# A nanobody against the transcriptional regulator YbaQ

The target is YbaQ, a putative bacterial helix-turn-helix transcriptional regulator, and the binder is a 120-residue nanobody. All structures here are models, and every outcome reflects a computed assessment of the interface rather than a measured affinity. Residues are numbered sequentially along each chain, not by an antibody scheme.

Target sequence: MSETDTRVSHPGLILKASFMDPLGISINRLARLIHVPPNRISAIVNGKRAITADTALRLERFFGIAAKNWMHLQADYDLDVERRESWLKIAASITPGNKKA

Starting design: EVQLVESGGGLVQAGGSLRLSCAASGFTFRTAFLYWYRQAPGKEREWVAAIVVDWLAFYADSVKGRFTISRDNSKNTVYLQMNSLKPEDTAVYYCNVKYKTRGGTIVSYWGQGTQVTVSS

The starting nanobody covers a largely hydrophobic surface. Its Phe33, in CDR1, rests against target Phe19, Pro22, Leu23 and Phe63. From CDR2, Val52 meets Phe19, Ala50 meets Ile65, and Phe58 spans both and reaches Asn69. Framework Trp47 covers target Ile65 and Ala66, while Lys100 and Ile106 of CDR3 lie against Leu23.

Binder Tyr35 and Lys98 hydrogen-bond to the target backbone at Phe63 and Phe62, respectively. The backbone of binder Gly104 bonds to target Arg29, and framework Asp61 forms a salt bridge with target Lys68. Each step substitutes binder residues in the running best, initially this design, and is compared with it.

## 1. Tyr35 to Leu and Val52 to Met

This variant is predicted to bind worse. In CDR1, Leu35 lacks the hydroxyl that bonded to the target's Phe63 backbone and only grazes the loop beyond. In CDR2, the longer Met52 reaches target Ser18 and Ile65 as well as Phe19. The nanobody moves, bringing its Val53 to Pro22 and its Asp54 to Ser18, but the added contacts bring no net gain.

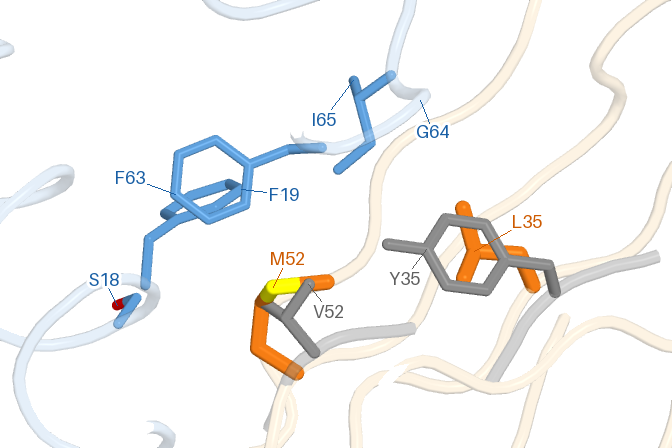
Val52 to Met and Tyr35 to Leu near target Ser18, Phe19, Phe63, Gly64 and Ile65, with old side chains gray, new ones orange and target residues blue. Dashes in these pictures mark polar contacts in a single prediction; a bond that most other predictions lack is treated as absent in the text.

## 2. Tyr35 to Trp and Phe58 to Leu

The result is expected to be a much weaker binder, and it cannot be placed reliably on the target. Tryptophan may be too bulky for the space beside target Phe63 and Gly64, while leucine offers less surface than the ring that spanned Phe19, Ile65 and Asn69. Either could be responsible.

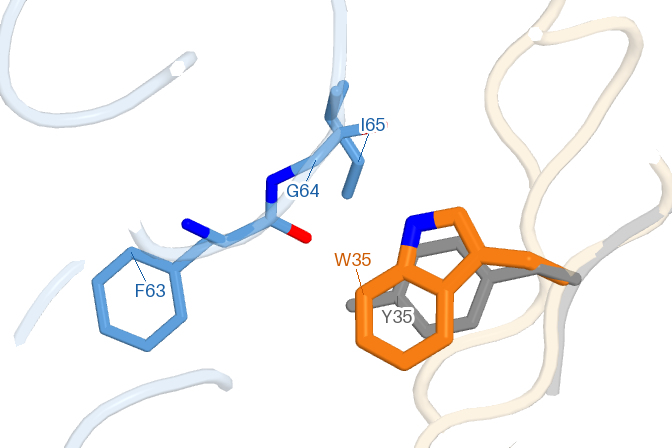
Tyr35 to Trp, laid onto the earlier pose, near target Phe63, Gly64 and Ile65.

## 3. Leu56 to Ala and Tyr99 to Trp

These substitutions are predicted to be strongly deleterious. Leu56, in CDR2, brushed target Ile14, Ser18 and Phe19, and alanine keeps no lasting contact. In CDR3, Tyr99 grazed Leu23, whereas Trp99 hydrogen-bonds to target Thr4 as the nanobody resettles, with binder Thr101 and Arg102 meeting Ser2 and Glu3. The target's N-terminus appears to be a poor alternative foothold.

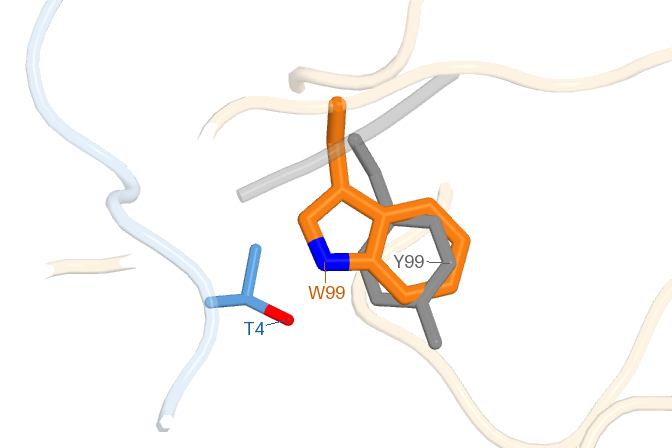
Tyr99 to Trp beside target Thr4, with the old binder laid onto the new pose.

## 4. Leu56 to Asn and Tyr99 to Leu

The pair is predicted to weaken binding greatly, leaving no dependable model of the complex. Asparagine brings a polar amide near target Ile14 and Phe19, which may suit them less than leucine does. Both original residues made only light contact, so the size of the loss is unexplained.

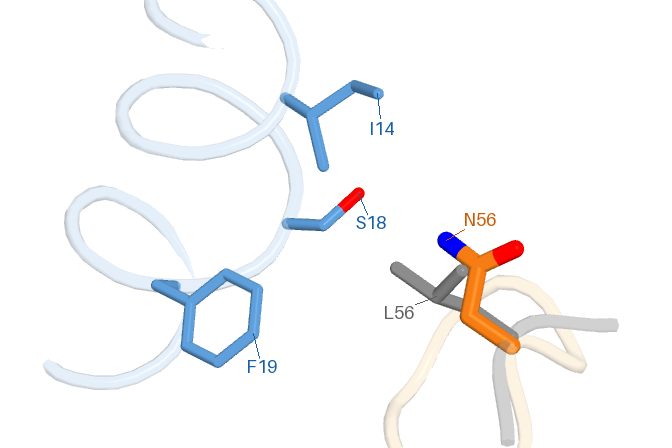
Leu56 to Asn, laid onto the earlier pose, near target Ile14, Ser18 and Phe19.

## 5. Tyr59 to Lys and Tyr99 to Ser

This design is inferior by the score. Neither tyrosine nor lysine at CDR2 position 59 holds a persistent contact, and Ser99 skims target Leu23 as Tyr99 did. The contacts offer no explanation, although the rings may support the nanobody's own loops.

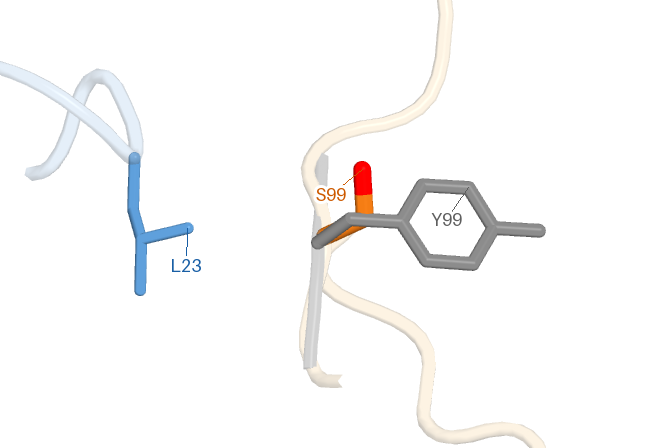
Tyr99 to Ser beside target Leu23.

## 6. Phe33 to Asp and Lys100 to Tyr

Here the nanobody is predicted to bind far worse, and its position becomes uncertain. Aspartate would put a charge among target Phe19, Pro22, Leu23 and Phe63, with little to repay the loss of its surrounding water. Tyrosine also replaces a flexible chain beside Leu23 with a rigid ring, so the cause may be shared.

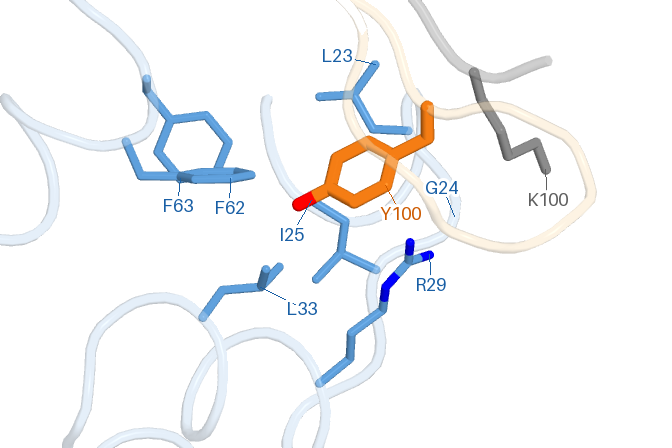
Lys100 to Tyr, laid onto the earlier pose, near target Leu23, Gly24, Ile25 and Arg29.

## 7. Leu56 to Glu and Lys100 to Met

A much weaker binder is expected from this combination, for which no convincing complex emerges. Glutamate brings charge toward target Ile14 and Phe19. Methionine could in principle lie against Leu23 as the lysine's hydrocarbon stem does, but it removes a positive charge. Their effects cannot be separated.

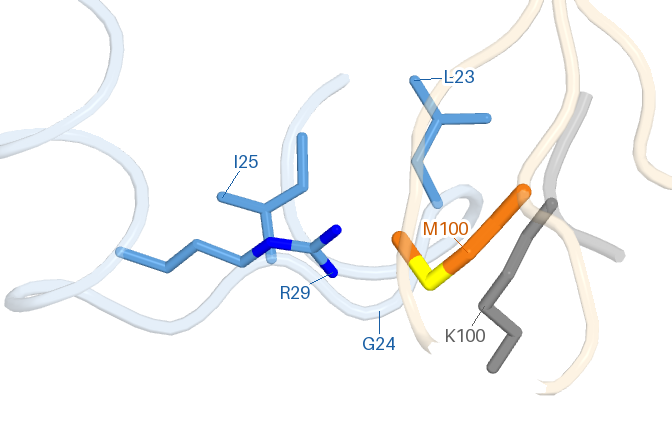
Lys100 to Met, laid onto the earlier pose, near target Leu23, Gly24, Ile25 and Arg29.

## 8. Val52 to Asn and Ile106 to Gln

By the score this variant is far inferior, and it has no well-defined placement. Val52 lay against target Phe19, and Ile106 against Leu23 and Ile25. Both become amides of different shape, which probably fit these hydrophobic partners poorly.

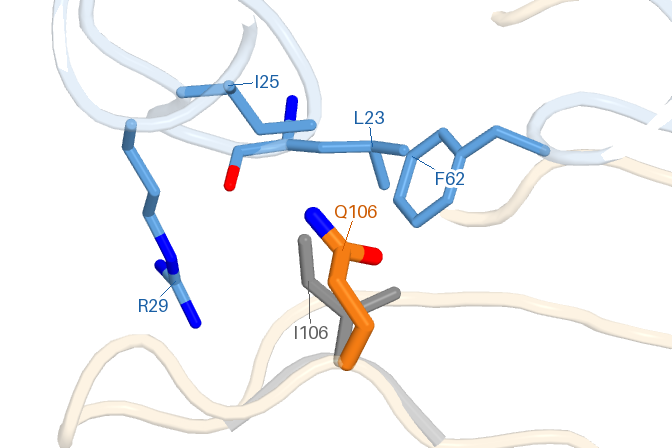
Ile106 to Gln, laid onto the earlier pose, near target Leu23, Ile25, Arg29 and Phe62.

## 9. Phe33 to Glu and Gly104 to Asp

Together these are predicted to be highly deleterious, and the binding geometry is unresolved. Like aspartate, Glu33 would carry charge into the patch around target Phe19 and Leu23. Asp104 might seem a partner for target Arg29, but it also restricts the flexible CDR3 backbone that bonded to that residue.

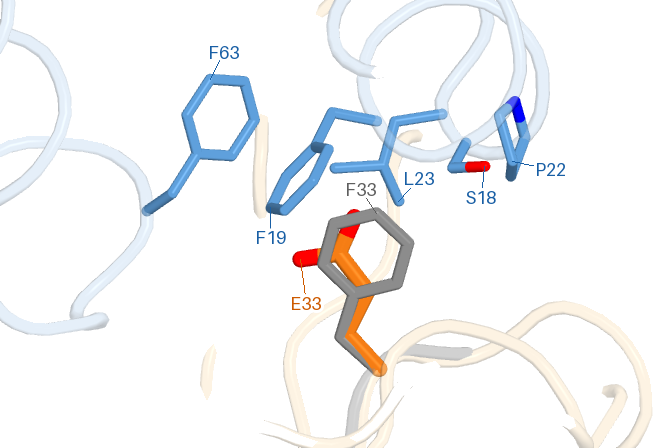
Phe33 to Glu, laid onto the earlier pose, near target Phe19, Pro22, Leu23 and Phe63.

## 10. Phe33 to Leu and Lys98 to Arg

This pairing is predicted to weaken binding. The nanobody relocates, so that Leu33 meets target Leu13 and Ile14 instead of the Phe19 patch. In CDR3, Arg98 lies against target Ala17 without lysine's bond to the Phe62 backbone, and Ile106 meets Lys16. The loss may reflect this displacement more than the chemistry of either side chain.

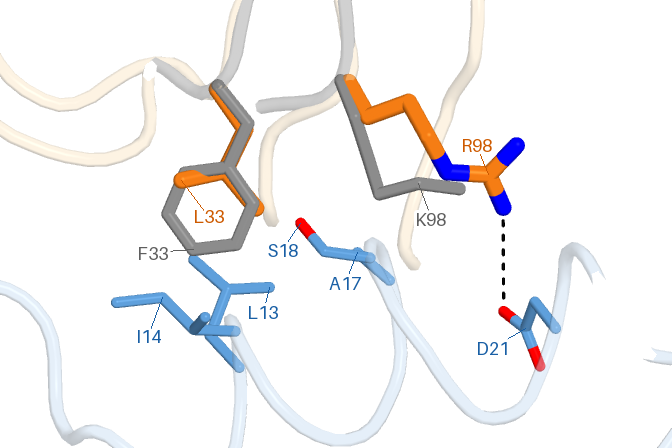
Phe33 to Leu and Lys98 to Arg near target Leu13, Ile14 and Ala17, with the old binder laid onto the new pose.

## 11. Phe33 to Val and Tyr59 to Thr

The variant is expected to be a far weaker binder and yields no trustworthy arrangement. Valine is hydrophobic but perhaps too short to fill the space between target Phe19 and Leu23. Tyr59 had no sustained target contact, so any effect of threonine there may be indirect.

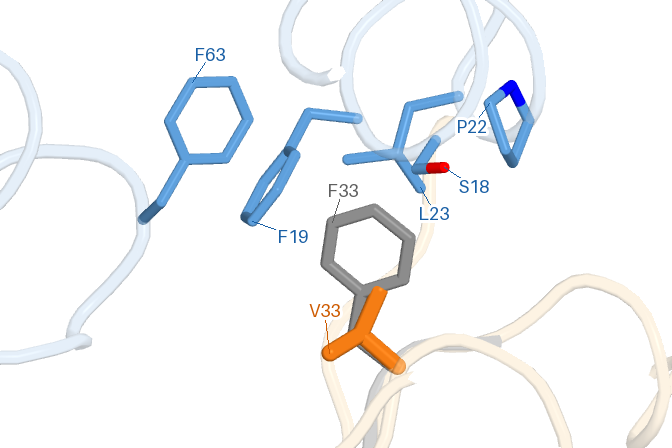
Phe33 to Val, laid onto the earlier pose, near target Phe19, Pro22, Leu23 and Phe63.

## 12. Phe33 to Leu and Val53 to Pro

This pairing is predicted to strengthen binding. Leu33 keeps target Phe19 and Leu23, while Pro53 in CDR2 settles against Pro22, where valine only skimmed Ser18. As the nanobody adjusts, its Val52 meets Ser18, Asp54 hydrogen-bonds to that serine, and Leu56 closes on Ile14.

Leu33 also appeared in step 10, so its effect seems to depend on its partner, and proline may hold CDR2 in a suitable shape. Both substitutions enter the running best.

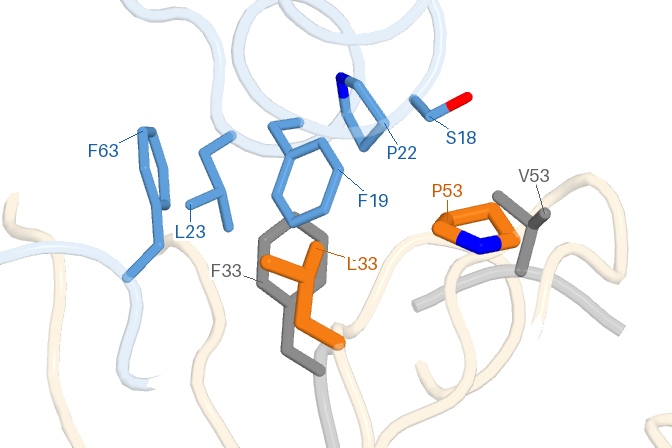
Phe33 to Leu and Val53 to Pro near target Ser18, Phe19, Pro22, Leu23 and Phe63.

## 13. Leu33 to His and Tyr35 to Glu

These changes are predicted to weaken binding severely, and no credible complex is obtained. Histidine sets a polar ring against target Phe19 and Leu23. Glutamate, when charged, cannot donate a hydrogen bond as Tyr35 did to the Phe63 backbone, and may be repelled by its carbonyl oxygen.

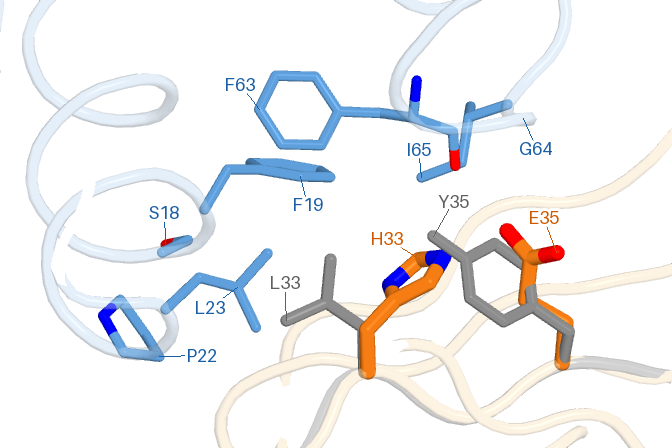
Leu33 to His and Tyr35 to Glu, laid onto the earlier pose, near target Phe19, Leu23, Phe63 and Gly64.

## 14. Pro53 to Val and Leu56 to Thr

Compared with the running best, this design is predicted to bind worse. Val53 still meets target Pro22, but the shorter Thr56 loses Ile14, and added contact between binder Asp61 and target Lys68 does not compensate. The contacts point toward position 56, though losing proline's rigidity may also matter.

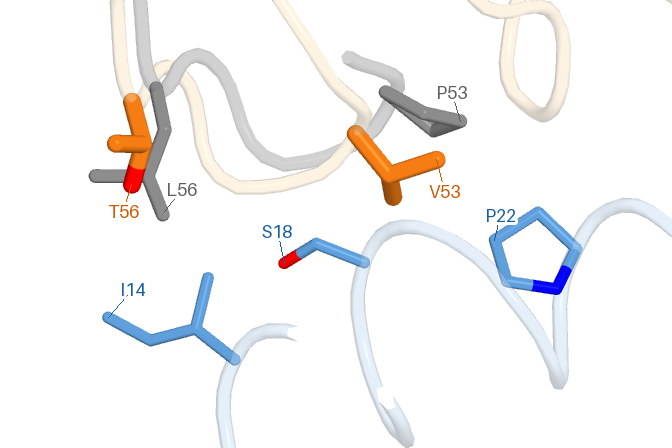
Pro53 to Val and Leu56 to Thr near target Ile14, Ser18 and Pro22.

## 15. Tyr35 to Leu and Ile106 to Val

The combination is predicted to be neutral. Leu35 gives up the bond to target Phe63 and rests against Gly64, while Val106 retains Leu23 and Ile25 but no longer reaches Arg29. Binder Leu33 trades Leu23 for Phe63, and Trp47 gains Gly64. The tyrosine's hydrogen bond thus appears dispensable here, perhaps because its neighbours repack. The running best is unchanged.

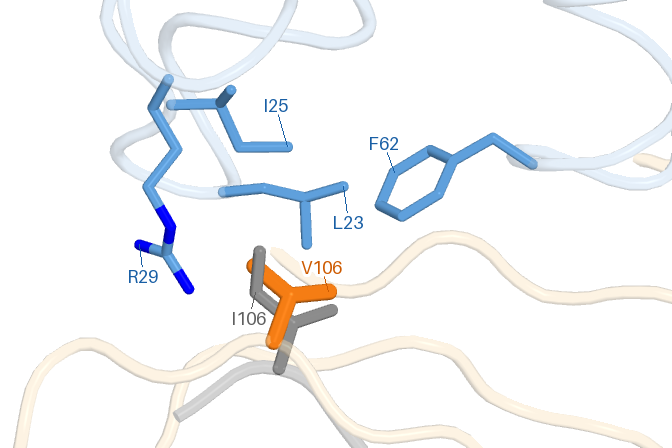
Ile106 to Val near target Leu23, Ile25, Arg29 and Phe62.

## 16. Phe58 to Tyr and Lys100 to Glu

The outcome is far inferior by the score, with the nanobody's placement in doubt. Phe58 fitted among target Phe19, Ile65, Asn69 and Leu73, where an added hydroxyl may lack room or a partner. Glu100 reverses the charge beside target Leu23, which could equally contribute.

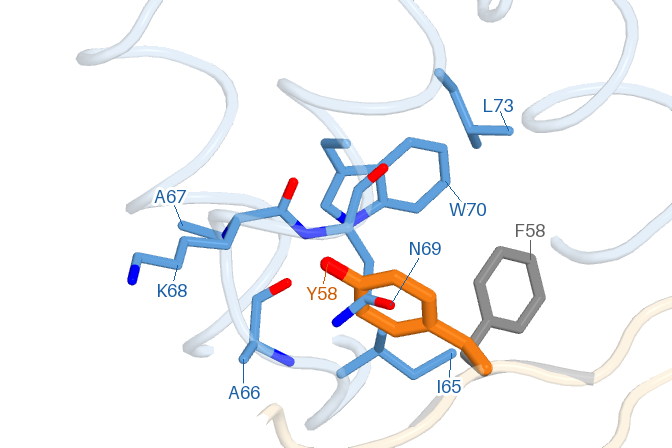
Phe58 to Tyr, laid onto the earlier pose, near target Ile65, Asn69 and Leu73.

## 17. Val52 to Thr and Lys98 to Arg

This variant is expected to be a stronger binder. Threonine, unlike methionine or asparagine, preserves valine's branched shape, and it keeps target Ser18 and Phe19. Lys98 merely rested against Phe63 in the running best, whereas Arg98 hydrogen-bonds to the backbones of both Phe62 and Phe63. Binder Asp54 also draws against Ser18, and the Tyr59 backbone bonds to target Asn69.

Arginine's several donors suit carbonyls near a helix end, although step 10 suggests that this depends on the surrounding design, and Thr52 may share the credit. Both substitutions are kept.

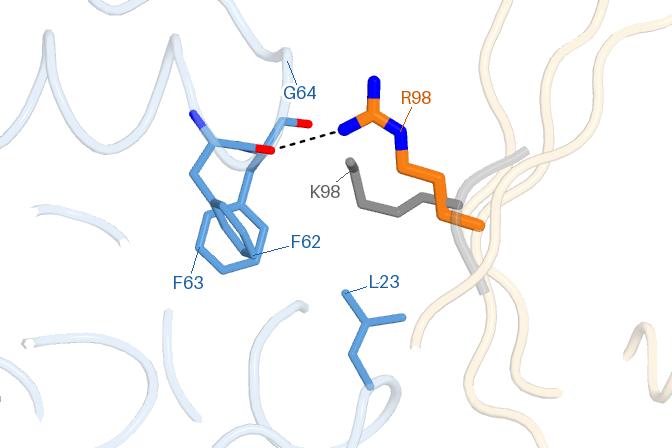
Lys98 to Arg near target Leu23, Phe62, Phe63 and Gly64.

## The resulting design

The best design overall comes from step 17 and differs from the start by Leu33, Thr52, Pro53 and Arg98. It is predicted to bind far better than the starting nanobody, with a confidently modelled interface.

Final sequence: EVQLVESGGGLVQAGGSLRLSCAASGFTFRTALLYWYRQAPGKEREWVAAITPDWLAFYADSVKGRFTISRDNSKNTVYLQMNSLKPEDTAVYYCNVRYKTRGGTIVSYWGQGTQVTVSS

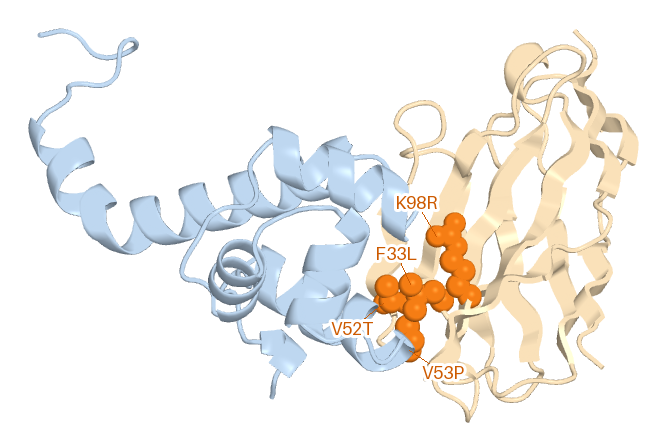
The final complex, with the target pale blue, the binder pale orange and side chains that differ from the start as orange spheres.

## What YbaQ asks of a binder

The predictions favor hydrophobic coverage of the helical surface at target Phe19, Pro22 and Leu23, supplied by binder Leu33 together with Pro53. Around it, they favor a small branched residue at binder position 52, Leu56 against target Ile14, and isoleucine or valine at 106 against Leu23 and Ile25. Binder Phe58 and Trp47 cover the region around target Ile65.

The favored polar contacts are Arg98 to the target's Phe62 and Phe63 backbone, Asp54 to Ser18, and Asp61 to Lys68. Binder Tyr35 adds a backbone bond, although leucine is tolerated there in one setting.

Because substitutions come in pairs, the cautions are provisional. The predictions disfavor charged, polar or very short side chains at binder position 33, tryptophan or glutamate at 35, and amides at 52 and 106. Every variant that replaces Leu56, Phe58, Tyr59, Tyr99 or Lys100 is predicted to bind worse, as are those that draw the nanobody away from the Phe19 and Leu23 patch.